Designing a minibinder against L-ectoine synthase

The target was L-ectoine synthase from Pseudomonadota, or possibly one domain of it: MIVRQKADAEKTAVDEDKFVSKRYTLRKDGMGHSVHETYIKPGQSLHMWYKNHKETVICTEGRGKIEDLTEGGSWDLEPGVLYALDKHQKHILSSEEGMTVLCVFTPSLVGPEDHDEEGSYPLYEDDGTVVKH

The starting design was a minibinder of 78 residues: NAIREVRGFVERELAALEREGGLSDSSRRRLQSLIAFLEDVEDVEDAAMQRLDVSATNRVVQRVRRRVAERRRRLAQQ

Folding the sequences together gives this model.
Amino acid sequence: MIVRQKADAEKTAVDEDKFVSKRYTLRKDGMGHSVHETYIKPGQSLHMWYKNHKETVICTEGRGKIEDLTEGGSWDLEPGVLYALDKHQKHILSSEEGMTVLCVFTPSLVGPEDHDEEGSYPLYEDDGTVVKH
Amino acid sequence: NAIREVRGFVERELAALEREGGLSDSSRRRLQSLIAFLEDVEDVEDAAMQRLDVSATNRVVQRVRRRVAERRRRLAQQ
């Protein structure tokens, strides 16, 4: 059984200019996915395209907006609204006042990853090499 | 242990970048977070996970190095 408290996730949080990501589960945990709590900082817009992962997101606090740049559409986010990037859609996630979301990545992140210039996370082979396109 | 070795490497890189200049606040925070992550996982005994942590860490450090080089180039052109 794996149990982690907020303090554990805060210790190793990824704090970026636009967001803070607290990593609750990662690849080392063997769940096949990773669970992150992400705070989108006020006034920020994240342009992302997860080519190597599918992401499910649910808003837990605050308000924001999700835009689908691949298939079109735009939705307001508030606590309880969920979206899932089931087709690796390019998207914009934004919030004027700040927003907390719970994120699930499949397959899981290793831990240290940053978004690349296209807004994607790399995918690693078991030997540590990066899967290339 | 490879995790302790790569943490030492990241610490030395952060110190060098601070001396060289051009390190943004966001890049500083990123390297500091990476050091904290490596401290958290340094007791991992799984060699495959160690390789993954080291590989991902090295990519982050290289990305920061590229950002610093780009910023220095832009400042030199002003």

The site consisted mostly of loops. One stretch of the target, Lys11 to Asp17, ended in three acidic residues, and a helix contributed Arg27 and Lys28. Another stretch offered a nonpolar patch at Val110, Gly111 and Pro112, followed by the acidic Glu113, Asp114 and Asp116. The target's Tyr124 to Val130 completed the surface.

The binder met this site with two helices. On helix 2, Arg29 and Arg30 formed salt bridges with the acidic loops, while Leu34 and Phe37 rested on target Pro112. Helix 3 ran from Met49, against target Arg27 and Lys28, to Arg63, beside target His115 and Asp116.

Every structure and outcome here was a computer prediction, with nothing measured at the bench. Each trial was built on, and compared with, the best design so far, called the template.

Trial 1. Mutating binder Ser55 to Ala left predicted binding essentially unchanged. The serine, on helix 3, had leaned on target Tyr124 and Gly128 and hydrogen bonded to the Gly128 backbone. Alanine lacked the hydroxyl and only grazed both residues, which suggested that these contacts contributed little. The starting design remained the template.

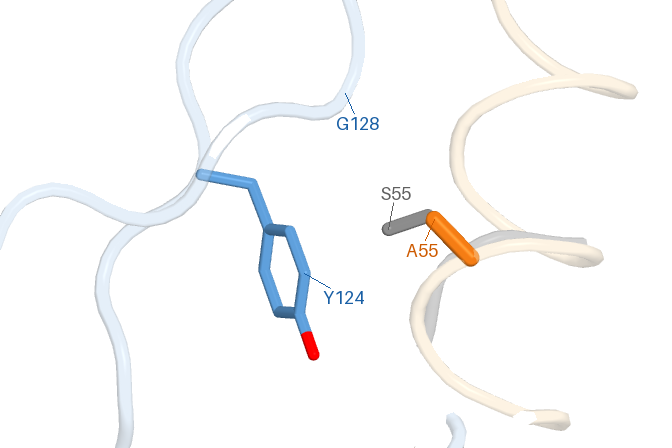
Ser55 to Ala beside target Tyr124 and Gly128, with the old side chain in gray, the new one in orange and target residues in blue. Only one of the repeated predictions is pictured each time, with dashes for its possible hydrogen bonds; the text follows the consensus of the predictions, so the two can differ.

Trial 2. With Thr57 to Ser, the binder was predicted to bind far more weakly, and it could no longer be placed on the target with confidence. The threonine, on helix 3, had hardly touched target Pro112, so the contacts did not explain why losing one methyl group cost so much.

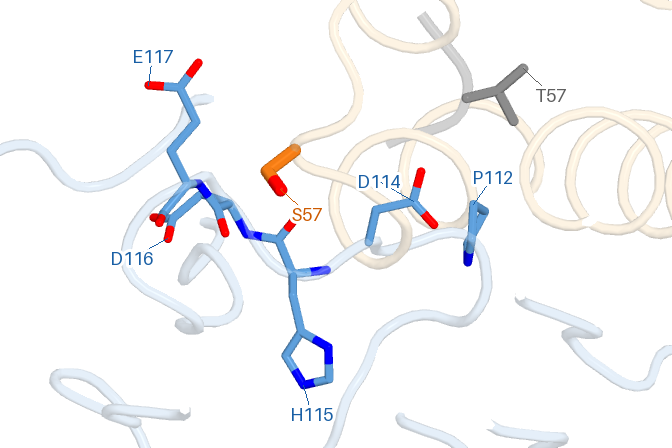
Thr57 to Ser, overlaid on the template's pose, with target Pro112 and Asp114 through Glu117.

Trial 3. Binder Ser26 to Asn, Ala56 to Trp and Val60 to Tyr together lowered predicted affinity sharply, leaving no reliable pose. Ser26 had hydrogen bonded to target Asp17, Ala56 had fitted against target Pro112 and Tyr124, and Val60 had touched target Asp114. Two large rings may have crowded helix 3 off the surface, although no single mutation could be blamed.

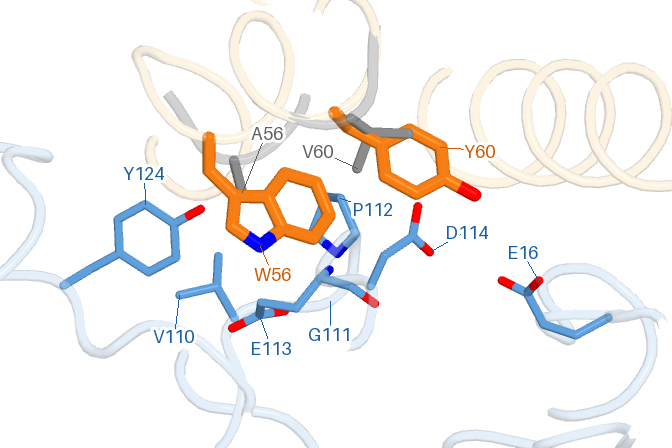
Ala56 to Trp and Val60 to Tyr, overlaid on the template's pose, near target Pro112, Asp114 and Tyr124.

Trial 4. Changing binder Arg63 to Met was expected to reduce affinity greatly. The arginine had hydrogen bonded to the backbone of target His115 and lain against target Asp116, whereas the variant's placement was uncertain. Methionine kept a long side chain but offered neither a charge nor a hydrogen bond donor, probably a poor match for this acidic loop.

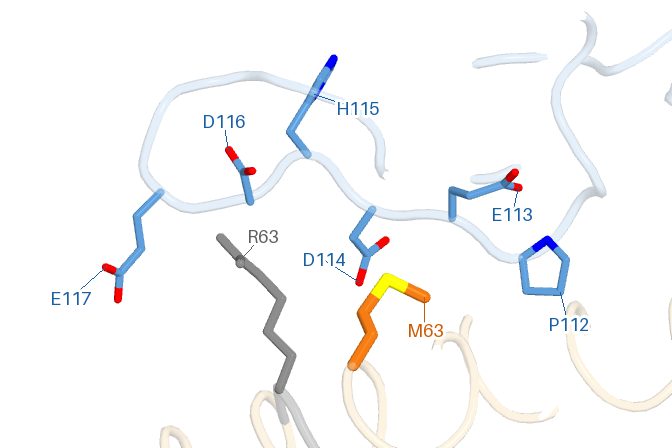
Arg63 to Met, superposed on the template, with target Asp114, His115 and Asp116.

Trial 5. Predicted binding was much weaker after Ala36 to Leu on binder helix 2. The alanine had only brushed target Lys11 and Thr12. There may have been too little room for leucine, but without a trustworthy model of the complex that remained a guess.

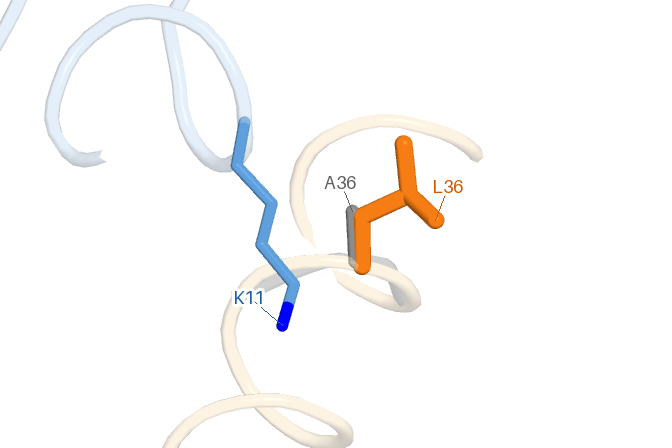
Ala36 to Leu, laid onto the template's pose, beside target Lys11.

Trial 6. Binder Thr57 to Asn made the modelled interface deteriorate severely, and no dependable pose emerged. Two polar replacements had now fared badly at a position that scarcely reached target Pro112. Threonine's branched shape may have supported the binder's own structure, but the interface contacts offered no answer.

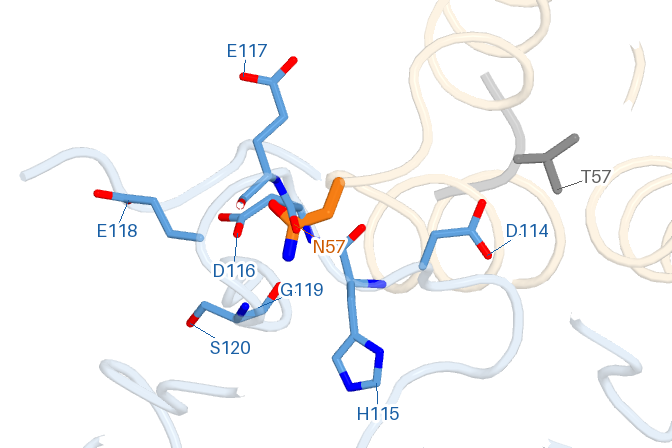
Thr57 to Asn, overlaid on the template's pose, with target Asp114 through Ser120.

Trial 7. Met49 to Gln, Arg51 to Lys and Asp53 to Ile, all on binder helix 3, increased predicted affinity. Where methionine had rested on target Arg27 and Lys28, glutamine kept the Lys28 contact and hydrogen bonded to its backbone. Binder Lys51 settled against target Asp127, which the arginine had only skimmed. Ile53, like the aspartate, made little contact with target Val110 and Pro112, though removing a charge near that nonpolar patch may have helped. Elsewhere, binder Ala56 gained contact with target Val110, and binder Leu52 lost contact with target Asp126. The credit could not be divided, and all three mutations entered the template.

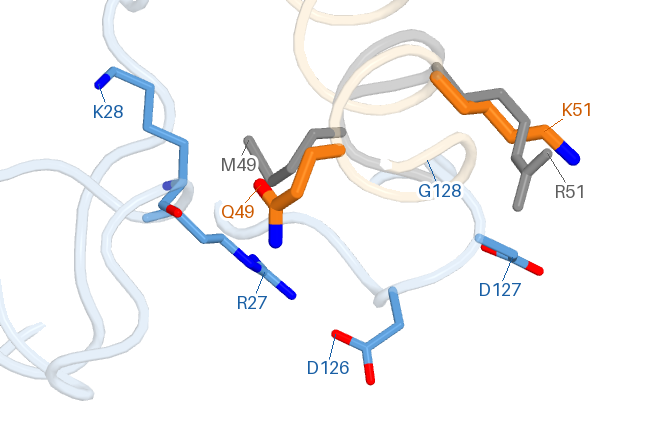
Met49 to Gln and Arg51 to Lys, with target Arg27, Lys28 and Asp126 through Gly128.

Trial 8. A binder carrying Ser33 to Arg, Phe37 to Tyr, Lys51 to Ile and Ser55 to Trp was predicted to bind much more weakly. The two serines had hydrogen bonded to the target backbone at Ala13 and Gly128, respectively. Phe37 had nestled among target Thr12, Leu26, Gly111 and Pro112, and Lys51 had touched target Asp127. With four changes and no credible pose, the cause stayed unresolved.

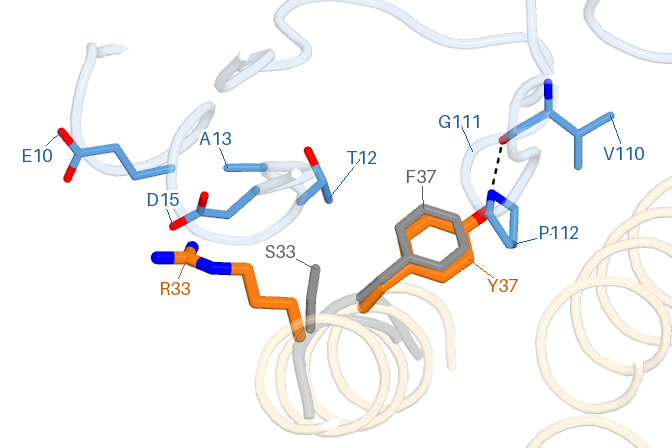
Phe37 to Tyr and Ser33 to Arg, near target Thr12, Ala13, Asp15 and Val110 through Pro112.

Trial 9. Asp40 to Asn, alone on binder helix 2, was expected to enhance affinity. The aspartate had formed a salt bridge with target Lys11 and touched target Thr12. Asparagine instead lay against Lys11 and hydrogen bonded to its backbone. A neutral amide may have suited this largely acidic site better, and exposed salt bridges are often worth little because water competes for both partners. This design became the template.

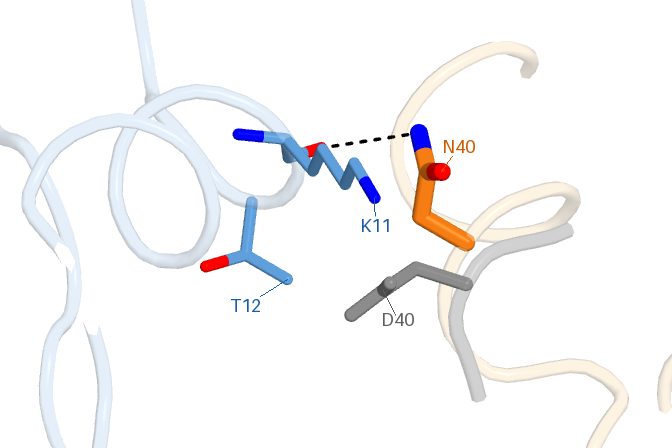
Asp40 to Asn beside target Lys11 and Thr12.

Trial 10. With binder Ser33 to Phe, Phe37 to Tyr, Ala56 to Ser and Arg63 to Lys, the modelled interface improved. Ser33 had made only glancing contacts in the template, whereas phenylalanine spanned target Thr12, Val14, Gly111 and Pro112, linking two stretches of the site. Tyr37 gave up target Thr12 but kept Leu26, Gly111 and Pro112, and added a hydrogen bond to the Val110 backbone. Ser56 retained alanine's contacts with target Val110, Pro112 and Tyr124. Lys63 formed a salt bridge with target Asp114, replacing arginine's links to target His115 and Glu117. Meanwhile, binder Arg30 lost its bridge to that aspartate, and binder Asn40 shifted from target Lys11 to Thr12. The new ring at position 33 was a plausible contributor, though this trial did not isolate it. All four mutations were carried forward.

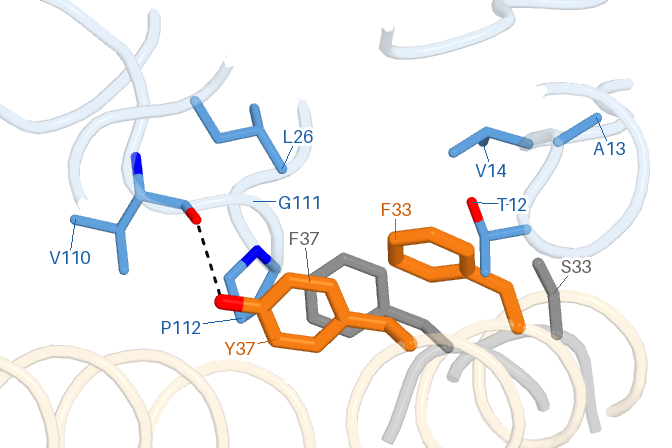
Phe37 to Tyr and Ser33 to Phe, among target Thr12, Val14, Leu26 and Val110 through Pro112.

Trial 11. Predicted affinity decreased when the binder took Phe33 to Ile, Leu34 to Ile, Ala36 to Val and Tyr37 to Phe. Ile33 held on to target Val14 alone, and Phe37 regained target Thr12 but lacked the hydroxyl that had bonded to target Val110. Ile34 still met target Pro112, and Val36 stayed at the margin. The losses at positions 33 and 37 seemed the likeliest causes, and the template was kept.

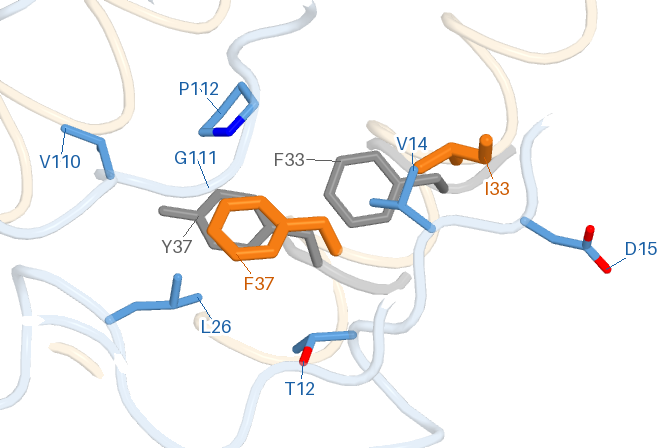
Tyr37 to Phe and Phe33 to Ile, with target Thr12, Val14, Leu26 and Val110 through Pro112.

Trial 12. The single mutation Leu34 to Tyr, on binder helix 2, made predicted binding far weaker and left the binder's position in doubt. Leucine had sat against target Pro112, which binder Phe33 and Tyr37 also touched. The space around that proline may have been too tight for another ring.

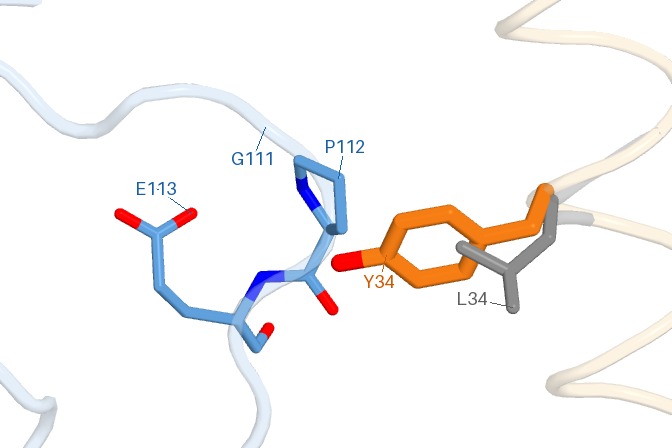
Leu34 to Tyr, superposed on the template, beside target Gly111, Pro112 and Glu113.

Trial 13. Combining binder Asn40 to Ser, Ala48 to Leu and Ser56 to Phe caused a large decrease in predicted affinity. The shorter Ser40 nearly lost target Thr12, while Leu48 reached target Asp127 from a position that had made little contact. Phe56 kept serine's partners and added target Glu113 and Val130. However, binder Gln49 and Ser55 lost their packing against target Lys28 and Gly128, respectively. Added bulk may have unseated helix 3, gaining local contacts at the expense of the overall fit.

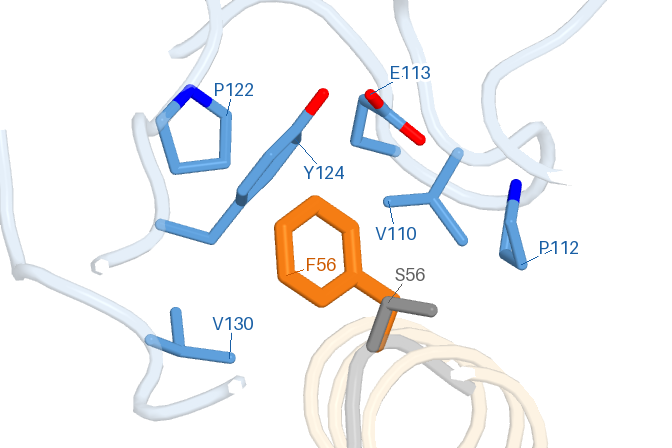
Ser56 to Phe among target Val110, Pro112, Glu113, Tyr124 and Val130.

Trial 14. Binder Phe33 to Val, by itself, was expected to reduce affinity substantially. Valine touched target Val14 but no longer reached Thr12, Gly111 or Pro112, and binder Arg29 lost its hydrogen bond to the backbone of target Asp15. This trial isolated position 33 and suggested that being nonpolar was insufficient there: the broad ring apparently mattered because it could reach both sides.

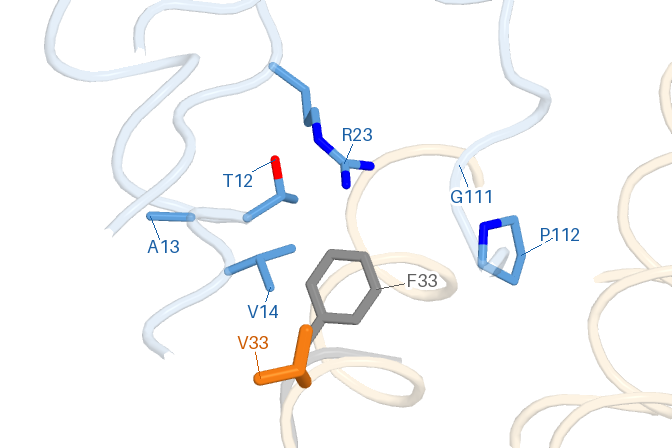
Phe33 to Val with target Thr12, Val14, Gly111 and Pro112.

Trial 15. After Lys51 to Leu on helix 3, the binder was predicted to bind far more weakly, with no convincing placement on the target. In this template the lysine only grazed target Asp127 and Gly128, so direct contacts explained little. Its charge may have provided a longer-range attraction to that acidic loop.

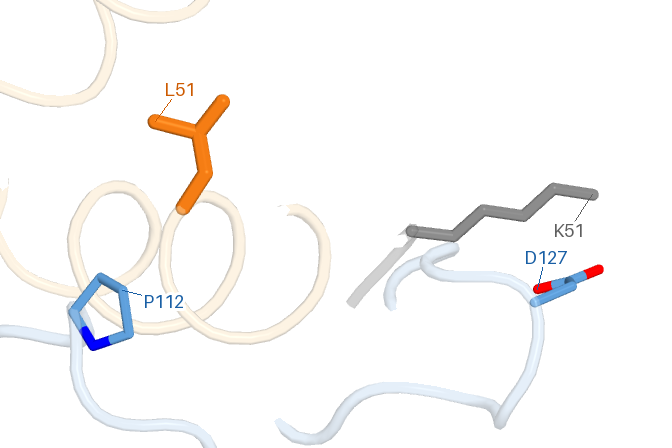
Lys51 to Leu, laid onto the template's pose, with target Pro112 and Asp127.

Trial 16. Under binder Phe33 to Leu, Asn40 to Ser and Ser56 to Ile, the modelled interface deteriorated greatly. Leucine, like isoleucine and valine before it, retained only target Val14. Ser40 made little contact with target Thr12, and Ile56 added target Glu113. Binder Arg30 exchanged its hydrogen bond to the backbone of target Pro112 for a salt bridge with target Asp114. The result fitted a need for the ring at position 33, though the other mutations could have contributed.

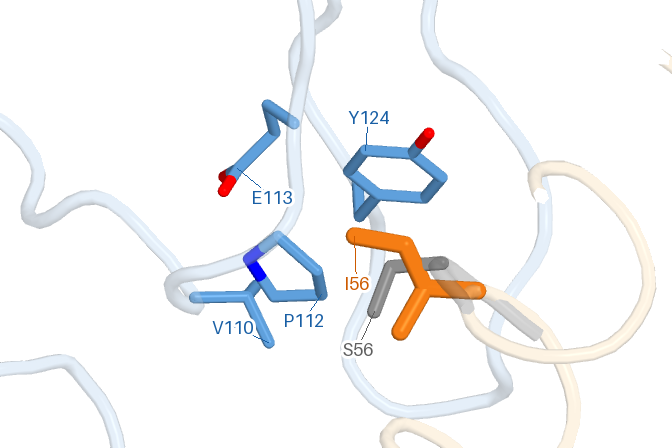
Ser56 to Ile beside target Val110, Pro112, Glu113 and Tyr124.

Trial 17. Binder Arg30 to Lys, Tyr37 to Trp, Ala48 to Thr and Ile53 to Val gave weaker predicted binding. Lys30 kept the salt bridge to target Glu16 and added one to Asp114, but lost the hydrogen bond to the Glu113 backbone. Trp37 covered target Thr12 and Val110 through Pro112, giving up Leu26 and the bond to the Val110 backbone. Thr48 met target Asp126, and Val53 remained peripheral. Binder Phe33 and Ser56 also lost contact with target Gly111 and Val110, respectively, so the larger tryptophan may have disturbed its neighbours.

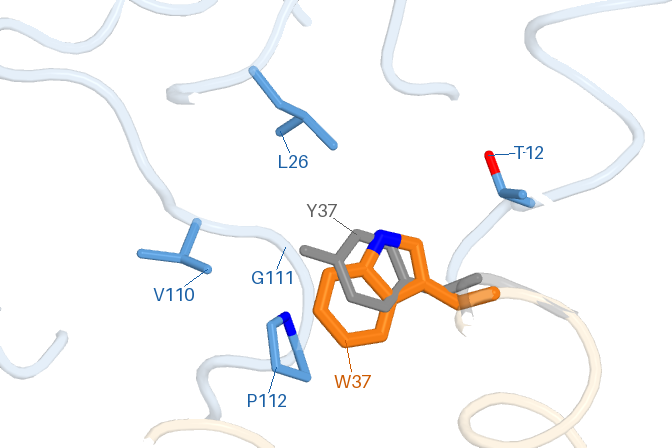
Tyr37 to Trp among target Thr12, Leu26 and Val110 through Pro112.

Trial 18. Mutating binder Ser56 to Pro decreased predicted affinity. Proline touched the same target residues as serine, namely Val110, Pro112 and Tyr124. Along helix 3, however, binder Gln49, Arg59 and Val60 lost their packing against target Lys28, Tyr124 and Pro112, respectively. Lacking the backbone hydrogen bond donor that a helix relies on, proline may have distorted this one.

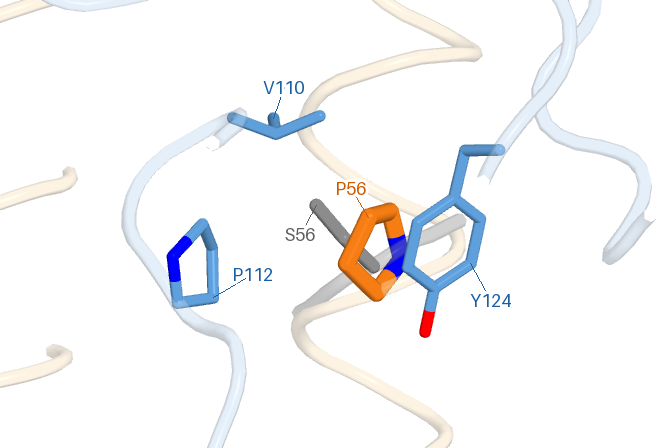
Ser56 to Pro beside target Val110, Pro112 and Tyr124.

The best design overall was the one from trial 10: NAIREVRGFVERELAALEREGGLSDSSRRRLQFLIAYLENVEDVEDAAQQKLIVSSTNRVVQKVRRRVAERRRRLAQQ

It was predicted to bind far more tightly than the starting design. It carried Ser33 to Phe, Phe37 to Tyr and Asp40 to Asn on helix 2, along with Met49 to Gln, Arg51 to Lys, Asp53 to Ile, Ala56 to Ser and Arg63 to Lys on helix 3.

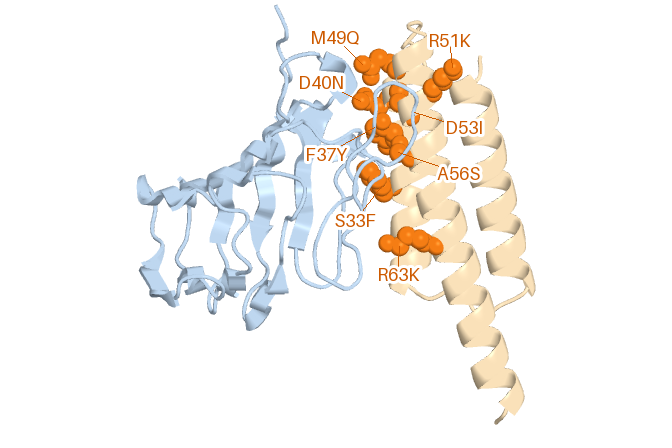
The whole final complex, with the target in pale blue, the binder in pale orange and the side chains that differ from the start as orange spheres.

The predictions favored a binder that fitted closely around target Pro112, using positions 33, 34, 37, 56 and 60. Phenylalanine at 33 joined that patch to target Thr12 and Val14, which none of the aliphatic replacements managed. Leucine suited position 34, and tyrosine at 37 combined packing with a hydrogen bond to the target backbone, although its benefit was never isolated. Position 56 did best with a small residue, alanine or serine.

Around this centre, the predictions favored positive side chains facing the target's acidic loops, at binder positions 29, 30, 51, 63 and 67. Asparagine was preferred to aspartate at 40, and glutamine at 49 belonged to a favorable combination. The single mutations argued against uncharged, nonpolar replacements at 51 and 63, valine at 33, tyrosine at 34, leucine at 36, proline at 56, and serine or asparagine in place of Thr57. Bulky side chains at 56 were tried only alongside other mutations, but every design that carried one was predicted to bind much more weakly.